# Design review: a nanobody against an M48 family peptidase

The nanobody covered a surface of helices and flanking loops, including the C-terminal tail, on an M48 family peptidase from the TACK group. All structures and binding effects described here came from prediction, not from laboratory experiments.

Target sequence: MKEIRAVLDELKKELGMERRIRVELREMKVKAASVSIKKGVIRLNRYIVSNSEEKCIRYLILHELAHLKLGSTIHGDEFYKVIYSVMDRNDVEDAERRIVKSLMKLNGLSPF

Starting nanobody: EVQLVESGGGLVQAGGSLRLSCVASGITISDSLLAWYRQPPGNERDWVATIFNRSTYYADSVKGRFTVSRDNAKNTLYLQMNSLEPEDTATYYCWDLYEQIWGQGTLVTVSS

A model of the two together, with the target as the first chain:
């Protein structure tokens, strides 16, 4: 949790966000993370966090922060513009690939 | 009733092309993790391709020849297969993470 809080605070600063945001670890099966825009709560998949490198965790937090910043869960051009303003495209692609592998493994499928 | 139904399989000569479709009913496939797998005759099911958000991932054996895509308006996942080889002969299945369901499969036979 201390490492997750530190990453969150760093990303908030990079995005110019001052809103109070809580982060919770949850048991999830089919999602890597989720967000309540109204409540300002980011939820991270406990399995994914426990089995992922820092870059993947950073991407998950950034992904949900982008939704909070934009006030939308839509993955349109503005969403990706926010993501790429903070993380390099290659790092985003690598992080997403690793998260997809973890979700498939969590659900009993051979990862690629 | 929640279903995935694959279609578009058939017999094709080496070097040919096919487009497979996976039509979802009873669910909405937008923003889900969706995948194509294939099972060659007498072999285990192998991963082919995955689409998640705007990102696509491919097995090395199909990279550059196959393209996975999604049409949210038609609630349909596609696999465009070009430059087909006899080794691509298999029953092709689509899979949806959110509902954790498989389609029934569509047979692709590539003759030399």
């Amino acid at each position: 949790m201390k490492e997750i809080r530190a990453v969150l605070d760093e990303l908030k600063k990079e995005l110019g966000m001052e809103r109070r945001i809580r982060v919770e670890l949850r048991e999830m099966k089919v999602k890597a993370a989720s967000v309540s825009i109204k409540k300002g709560v980011i939820r991270l998949n406990r399995y994914i966090v426990s089995n992922s490198e820092e870059k993947c965790i950073r991407y998950l937090i950034l992904h949900e922060l982008a939704h909070l910043k934009l006030g939308s869960t839509i993955h349109g051009d503005e969403f990706y513009k926010v993501i790429y303003s903070v993380m390099d495209r290659n790092d985003v692609e690598d992080a997403e690939r690793r998260i997809v592998k973890s979700l498939m493994k969590l659900n009993g499928l051979s990862p690629f | 009733e929640v279903q995935l139904v694959e279609s578009g399989g058939g017999l094709v000569q080496a070097g040919g092309s096919l487009r497979l479709s996976c039509v979802a009913s009873g669910i909405t496939i937008s923003d889900s993790l969706l995948a194509w797998y294939r099972q060659p005759p007498g072999n285990e099911r192998d991963w082919v391709a995955t689409i998640f958000n705007r990102s696509t991932y491919y097995a090395d054996s199909v990279k550059g020849r196959f393209t996975v895509s999604r049409d949210n308006a038609k609630n349909t996942l596609y696999l465009q297969m070009n430059s087909l080889e006899p080794e691509d002969t298999a029953t092709y299945y689509c899979w949806d993470l959110y509902e954790q369901i498989w389609g029934q499969g569509t047979l692709v036979t590539v003759s030399s």

Residues are numbered sequentially along each chain, not by an antibody scheme. Every mutation was made in the binder and judged against the current lead, initially the starting nanobody.

## 1. Leu33Phe

Our calculations indicated that Leu33Phe disfavored complex formation. In CDR1, leucine had rested against target Val100. The aromatic ring may have been too bulky there, but the mutant gave no reliable pose to confirm this.

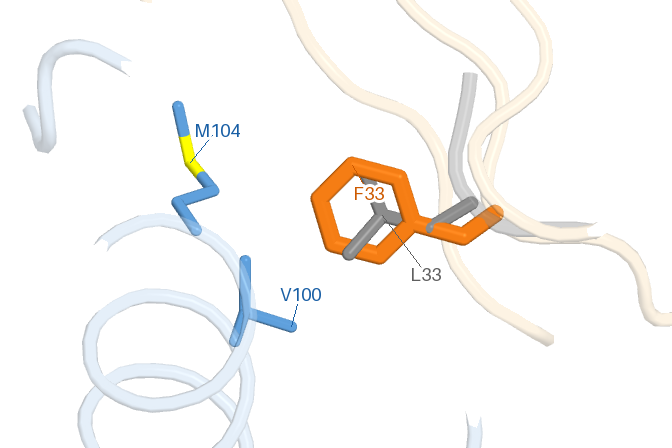
Leu33Phe beside target Val100 and Met104, with the old side chain gray, the new one orange and target residues blue. Each close-up shows one of several predicted models, with close polar atoms joined by dashes; some don't hold up in repeat predictions, and the text doesn't count them.

## 2. Leu97Tyr

The binder with Leu97Tyr was predicted to bind less avidly than the current lead. This CDR3 leucine had nestled among target Val30, Leu103 and Asn107. Tyrosine could not be placed confidently; its rigid ring and hydroxyl may have suited that largely nonpolar patch poorly.

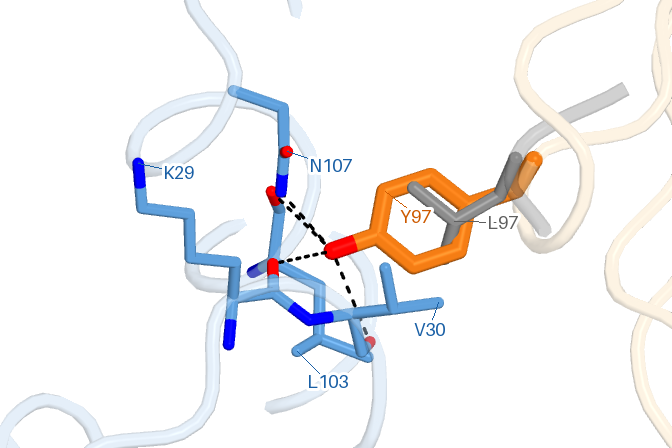
Leu97Tyr with target Val30, Leu103 and Asn107.

## 3. Ser55Thr+Leu97Asp

Adding Ser55Thr+Leu97Asp was expected to make binding far weaker. Ser55, in CDR2, had hydrogen-bonded to target Glu96. Threonine retained a hydroxyl, whereas aspartate replaced a hydrophobic contact with a charge. Aspartate was the likelier culprit, though the pose was uncertain and neither mutation was tested alone.

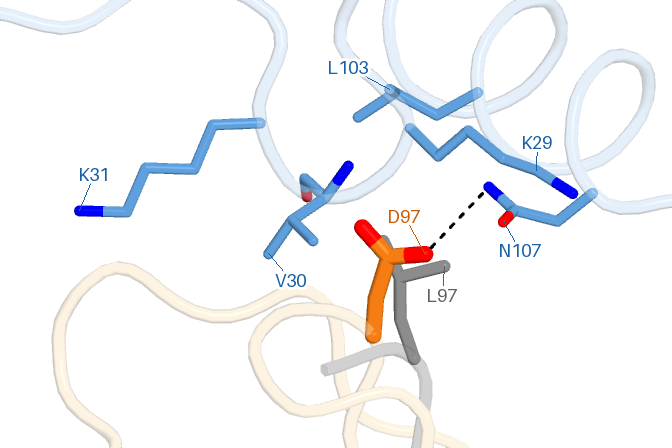
Leu97Asp with target Val30, Leu103 and Asn107.

## 4. Arg54Ser+Tyr98Phe

In the calculations, Arg54Ser+Tyr98Phe disfavored the complex. Arg54, in CDR2, had formed a salt bridge with target Asp77 and touched Gly76 and Tyr80; Tyr98, in CDR3, had lain against target Val30 and Lys31. No dependable pose emerged. Serine could not supply the salt bridge, a plausible but unisolated cause.

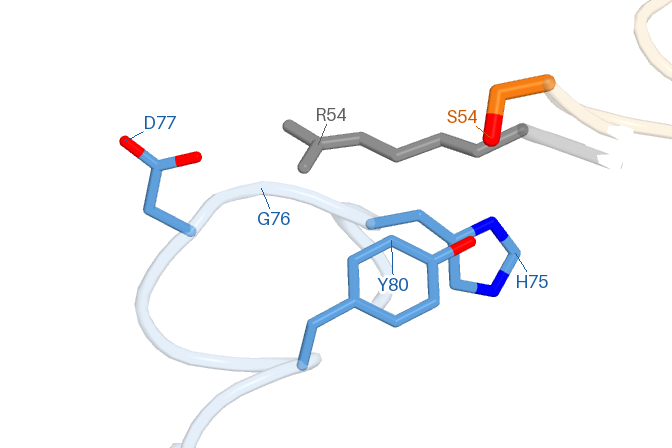
Arg54Ser with target Gly76, Asp77 and Tyr80.

## 5. Tyr57Lys

The Tyr57Lys mutant was predicted to bind far less avidly. The CDR2 tyrosine had hydrogen-bonded to target Glu96 and packed against Arg97 and Phe112. The new pose was unreliable, but lysine presumably sacrificed broad ring packing while bringing positive charge near target Arg97.

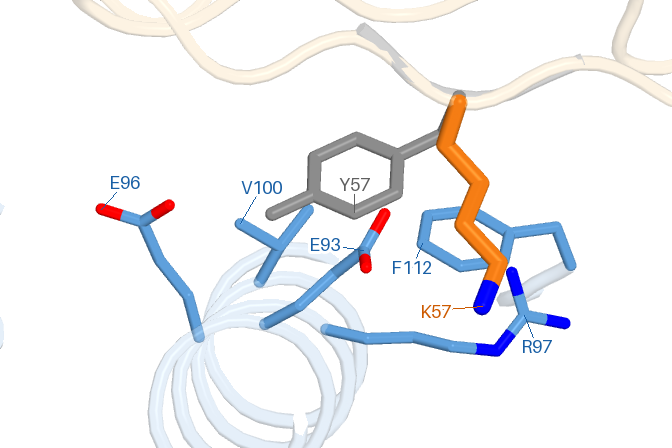
Tyr57Lys, overlaid on the earlier design's pose, with target Glu96, Arg97 and Phe112.

## 6. Trp95Lys+Leu97Thr

Adding Trp95Lys+Leu97Thr made modelled binding far weaker. Trp95, in CDR3, had contacted target Leu109, and Leu97 the Val30 and Leu103 patch. Both replacements reduced hydrophobic surface, which probably mattered, although their effects were inseparable and the geometry remained unresolved.

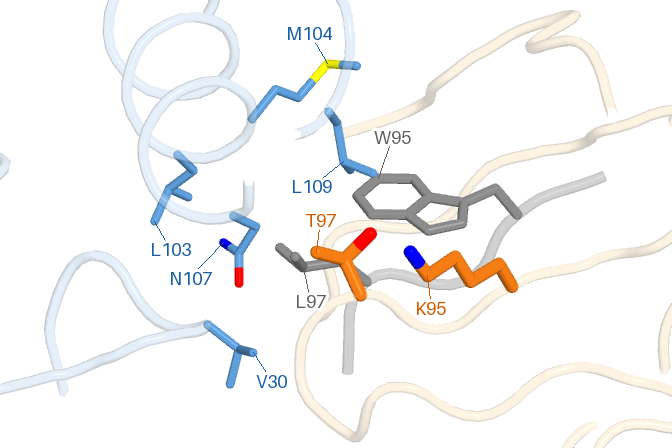
Trp95Lys+Leu97Thr with target Val30, Leu103 and Leu109.

## 7. Asn53Glu

Our calculations indicated that Asn53Glu favored complex formation. In CDR2, asparagine had simply leaned on target His75. Glutamate hydrogen-bonded to target His63, His75 and Tyr80 and packed against the histidines. Its longer reach and carboxylate apparently suited this polar cluster well enough to outweigh the like charge of nearby target Glu96.

Elsewhere, framework Tyr37 gained packing on target Leu109, and binder Tyr57 on target Val100. This mutant became the current lead.

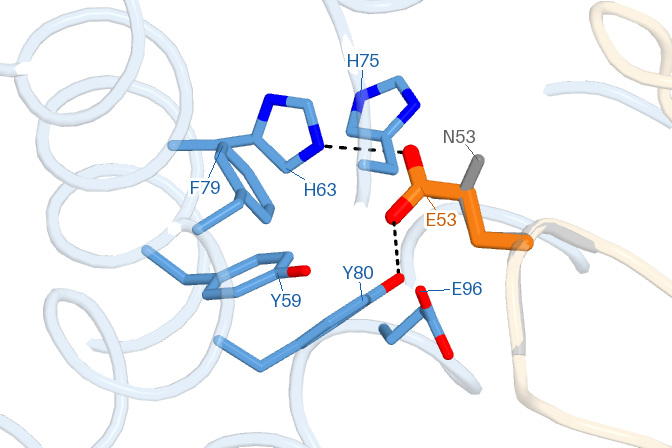
Asn53Glu with target His63, His75, Tyr80 and Glu96.

## 8. Thr50Trp+Tyr57Ile

The binder with Thr50Trp+Tyr57Ile was expected to bind less avidly than the current lead. In CDR2, tryptophan packed against target Val100, which threonine had only grazed. Isoleucine kept target Arg97 and Phe112 but lost Val100 and the Glu96 hydrogen bond. Framework Tyr37 and Trp102 also lost their packing on target Leu109, so the added bulk may have shifted the interface.

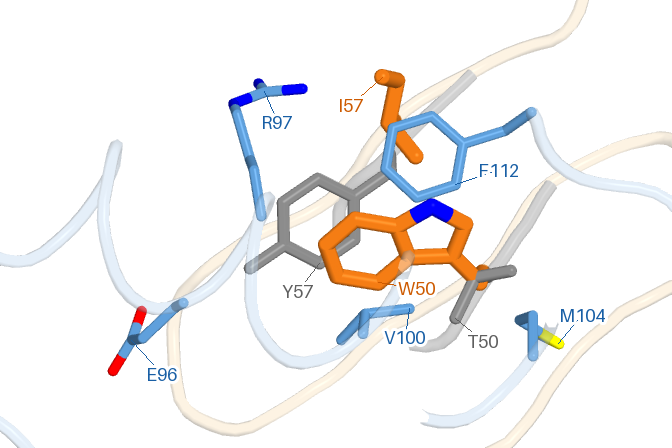
Thr50Trp+Tyr57Ile with target Glu96, Arg97, Val100 and Phe112.

## 9. Arg54Trp+Gln100Asp

Adding Arg54Trp+Gln100Asp was predicted to weaken binding greatly. Gln100, in CDR3, had touched target Lys29 and Val30 and hydrogen-bonded to Asn107. Aspartate was shorter, and tryptophan could not replace arginine's salt bridge to target Asp77. Either could have contributed, and no trustworthy pose was obtained.

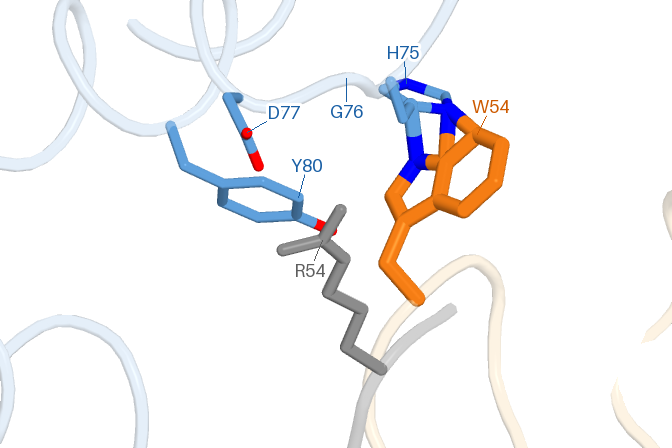
Arg54Trp with target Asp77 and Tyr80.

## 10. Tyr98Thr+Glu99His

The calculations showed Tyr98Thr+Glu99His favoring the complex. Threonine only brushed target Val30, where tyrosine had packed against Val30 and Lys31. Neighboring CDR3 position 99 made no stable target contact before or after. Binder Leu33 and Leu97 gained packing on target Met104, while Tyr57 lost its hydrogen bond to target Glu96.

The benefit may have been indirect, through better seating of the leucines, and could not be assigned to either mutation. Both were carried forward with Asn53Glu in the current lead.

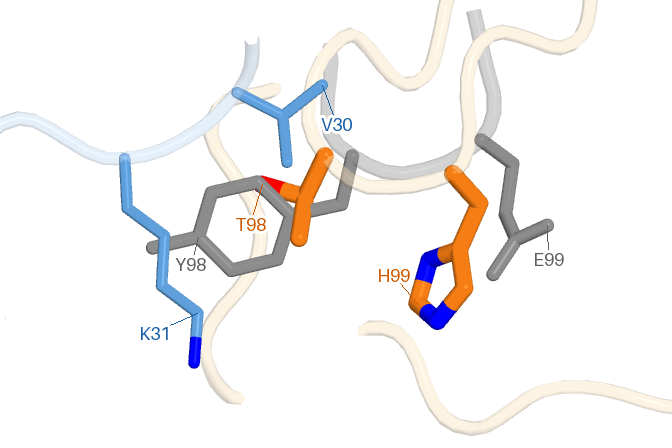
Tyr98Thr+Glu99His with target Val30 and Lys31.

## 11. Ser55Lys+Gln100Ala

The Ser55Lys+Gln100Ala mutant was predicted to bind far less avidly than the current lead. It removed the side chains that had hydrogen-bonded to target Glu96 and Asn107. Lysine might in principle have paired with Glu96, but no convincing pose resulted, and the two effects could not be separated.

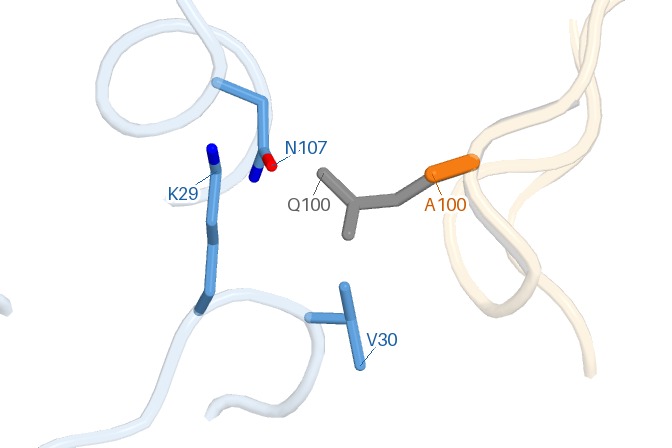
Gln100Ala, overlaid on the earlier design's pose, with target Lys29, Val30 and Asn107.

## 12. Leu33Ile

Adding Leu33Ile made computed binding weaker. Isoleucine contacted target Val100 in place of Met104, while binder Leu97 lost its packing on target Asn107, and Gln100 on target Lys29. Together with the phenylalanine result, this suggested that position 33 needed leucine's shape as well as its hydrophobicity.

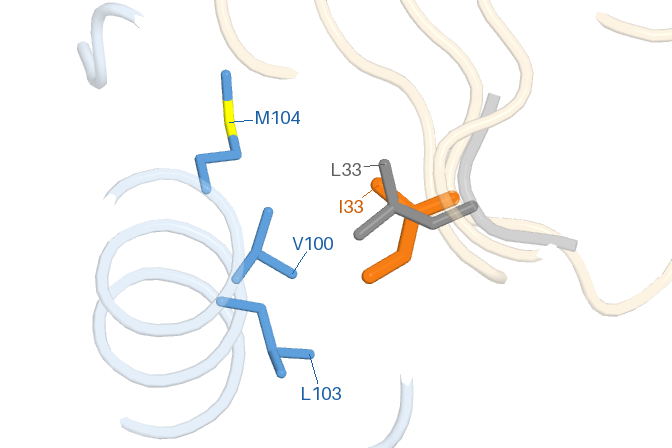
Leu33Ile with target Val100, Leu103 and Met104.

## 13. Leu34Gly

Our calculations indicated that Leu34Gly was roughly neutral toward complex formation. Neither residue at this CDR1 position engaged the target steadily. Binder Tyr37 and Tyr57 regained hydrogen bonds to the target's Ser110 backbone and Glu96, respectively, while Leu97 lost target Met104. These shifts may have cancelled, and the current lead was retained.

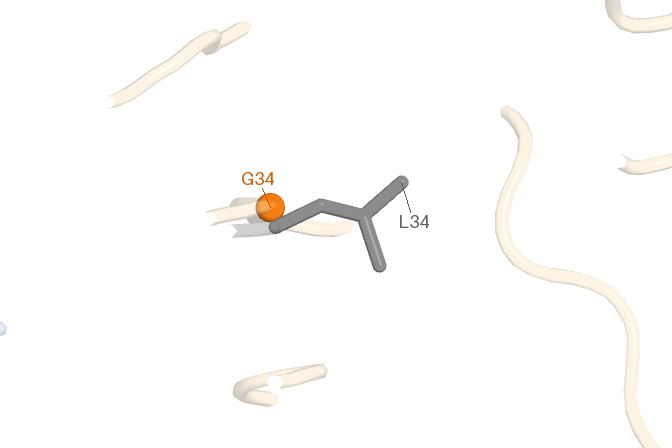
Leu34Gly, with no target residue near enough to draw.

## 14. Tyr57Thr+Leu97Phe

The binder with Tyr57Thr+Leu97Phe was expected to bind far less avidly. Threonine kept target Phe112 but lost Arg97 and Val100, and phenylalanine exchanged target Met104 for Leu109. Binder Ser55 now bonded to target Glu96 through its backbone instead of its side chain. Shrinking one residue while enlarging the other probably disturbed the fit along the helix.

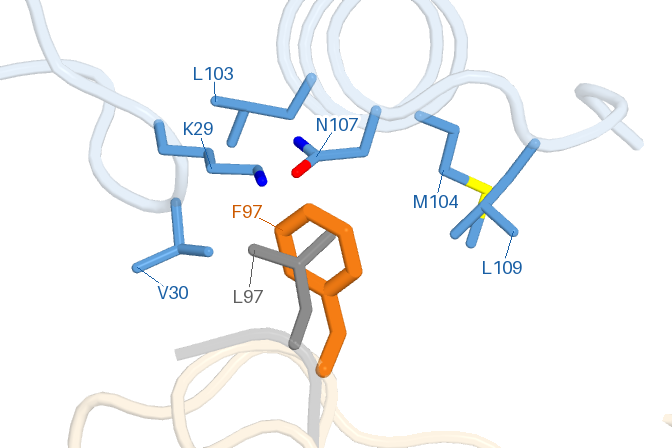
Leu97Phe with target Val30, Leu103, Met104 and Leu109.

## 15. Leu97Met

Adding Leu97Met was predicted to make binding weaker. Methionine retained target Val30, Leu103 and Asn107 but lost Met104, and binder Gln100 slipped off target Lys29. A flexible, unbranched chain seemingly filled this site less well than leucine.

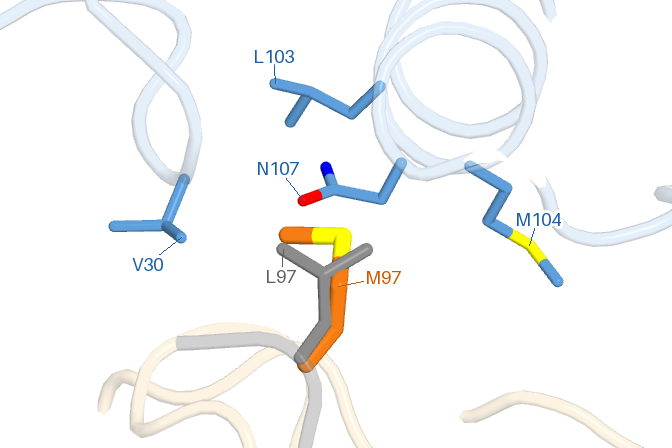
Leu97Met with target Val30, Leu103, Met104 and Asn107.

## 16. Arg54Ile

In the calculations, Arg54Ile disfavored complex formation. Isoleucine kept target Tyr80, reached Val92 and made a backbone hydrogen bond to Glu96, but the Asp77 salt bridge disappeared. Binder Glu53 also lost packing on target His75, and Leu33 moved from target Met104 to Leu103. The new contacts apparently could not replace the charge pair, consistent with the earlier mutants lacking this arginine.

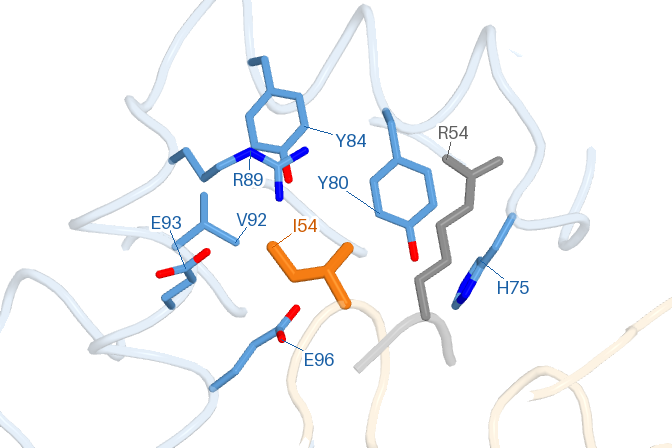
Arg54Ile with target Tyr80, Val92 and Glu96.

## 17. Phe52Tyr+Leu97Glu

The Phe52Tyr+Leu97Glu mutant was predicted to bind far less avidly. In CDR2, tyrosine kept phenylalanine's contact with target Val100 and added Glu96. Glutamate retained target Val30 and hydrogen-bonded to Asn107 but gave up Leu103 and Met104. Charge at this hydrophobic site was the likelier problem, though it was not tested alone.

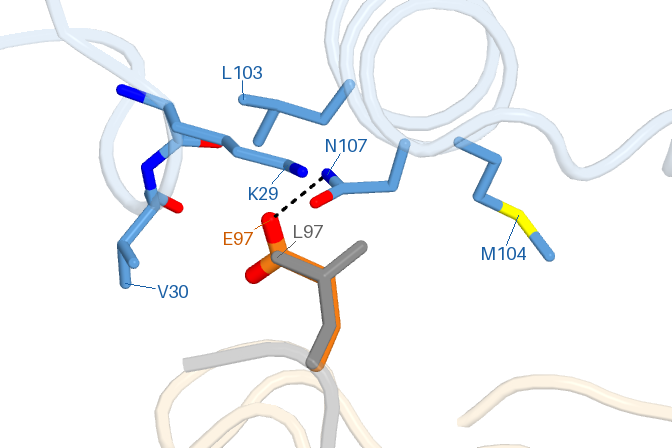
Leu97Glu with target Val30, Leu103, Met104 and Asn107.

## What the target wants

The best design carried Asn53Glu+Tyr98Thr+Glu99His. It was predicted to bind far better than the starting nanobody, with moderate confidence in the modelled interface.

Final nanobody: EVQLVESGGGLVQAGGSLRLSCVASGITISDSLLAWYRQPPGNERDWVATIFERSTYYADSVKGRFTVSRDNAKNTLYLQMNSLEPEDTATYYCWDLTHQIWGQGTLVTVSS

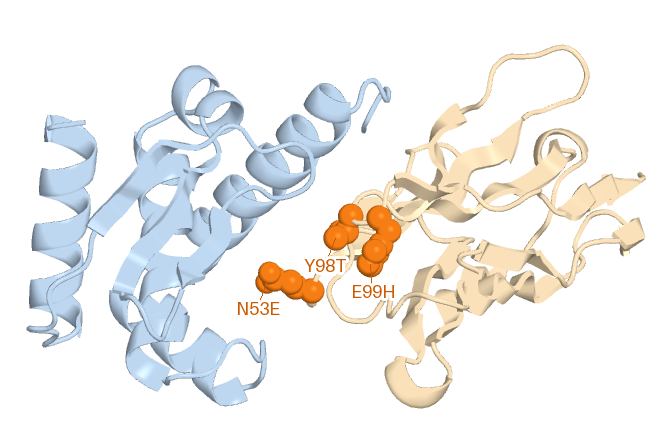
The final complex, with the target pale blue, the binder pale orange and side chains that differ from the start as orange spheres.

On the polar side, the predictions favored glutamate at binder position 53 for target His63, His75 and Tyr80, and arginine at 54 for target Asp77. Ser55 and Gln100 hydrogen-bonded to target Glu96 and Asn107, respectively, and seemed worth keeping, although neither was changed alone.

On the hydrophobic side, they favored leucine at 33 and 97, against target Met104 and, for 97, also Val30 and Leu103. They also favored tyrosine at 57, across target Arg97, Val100 and Phe112. Other binder aromatics completed the interface: Phe52 on target Val100, Trp47 on Phe112, and Tyr37, Trp95 and Trp102 on Leu109. Positions 34, 98 and 99 tolerated change.

The predictions argued against replacing either interface leucine, even with a similar hydrophobic residue, putting charge at 57 or 97, or trading the Arg54 salt bridge for nonpolar packing.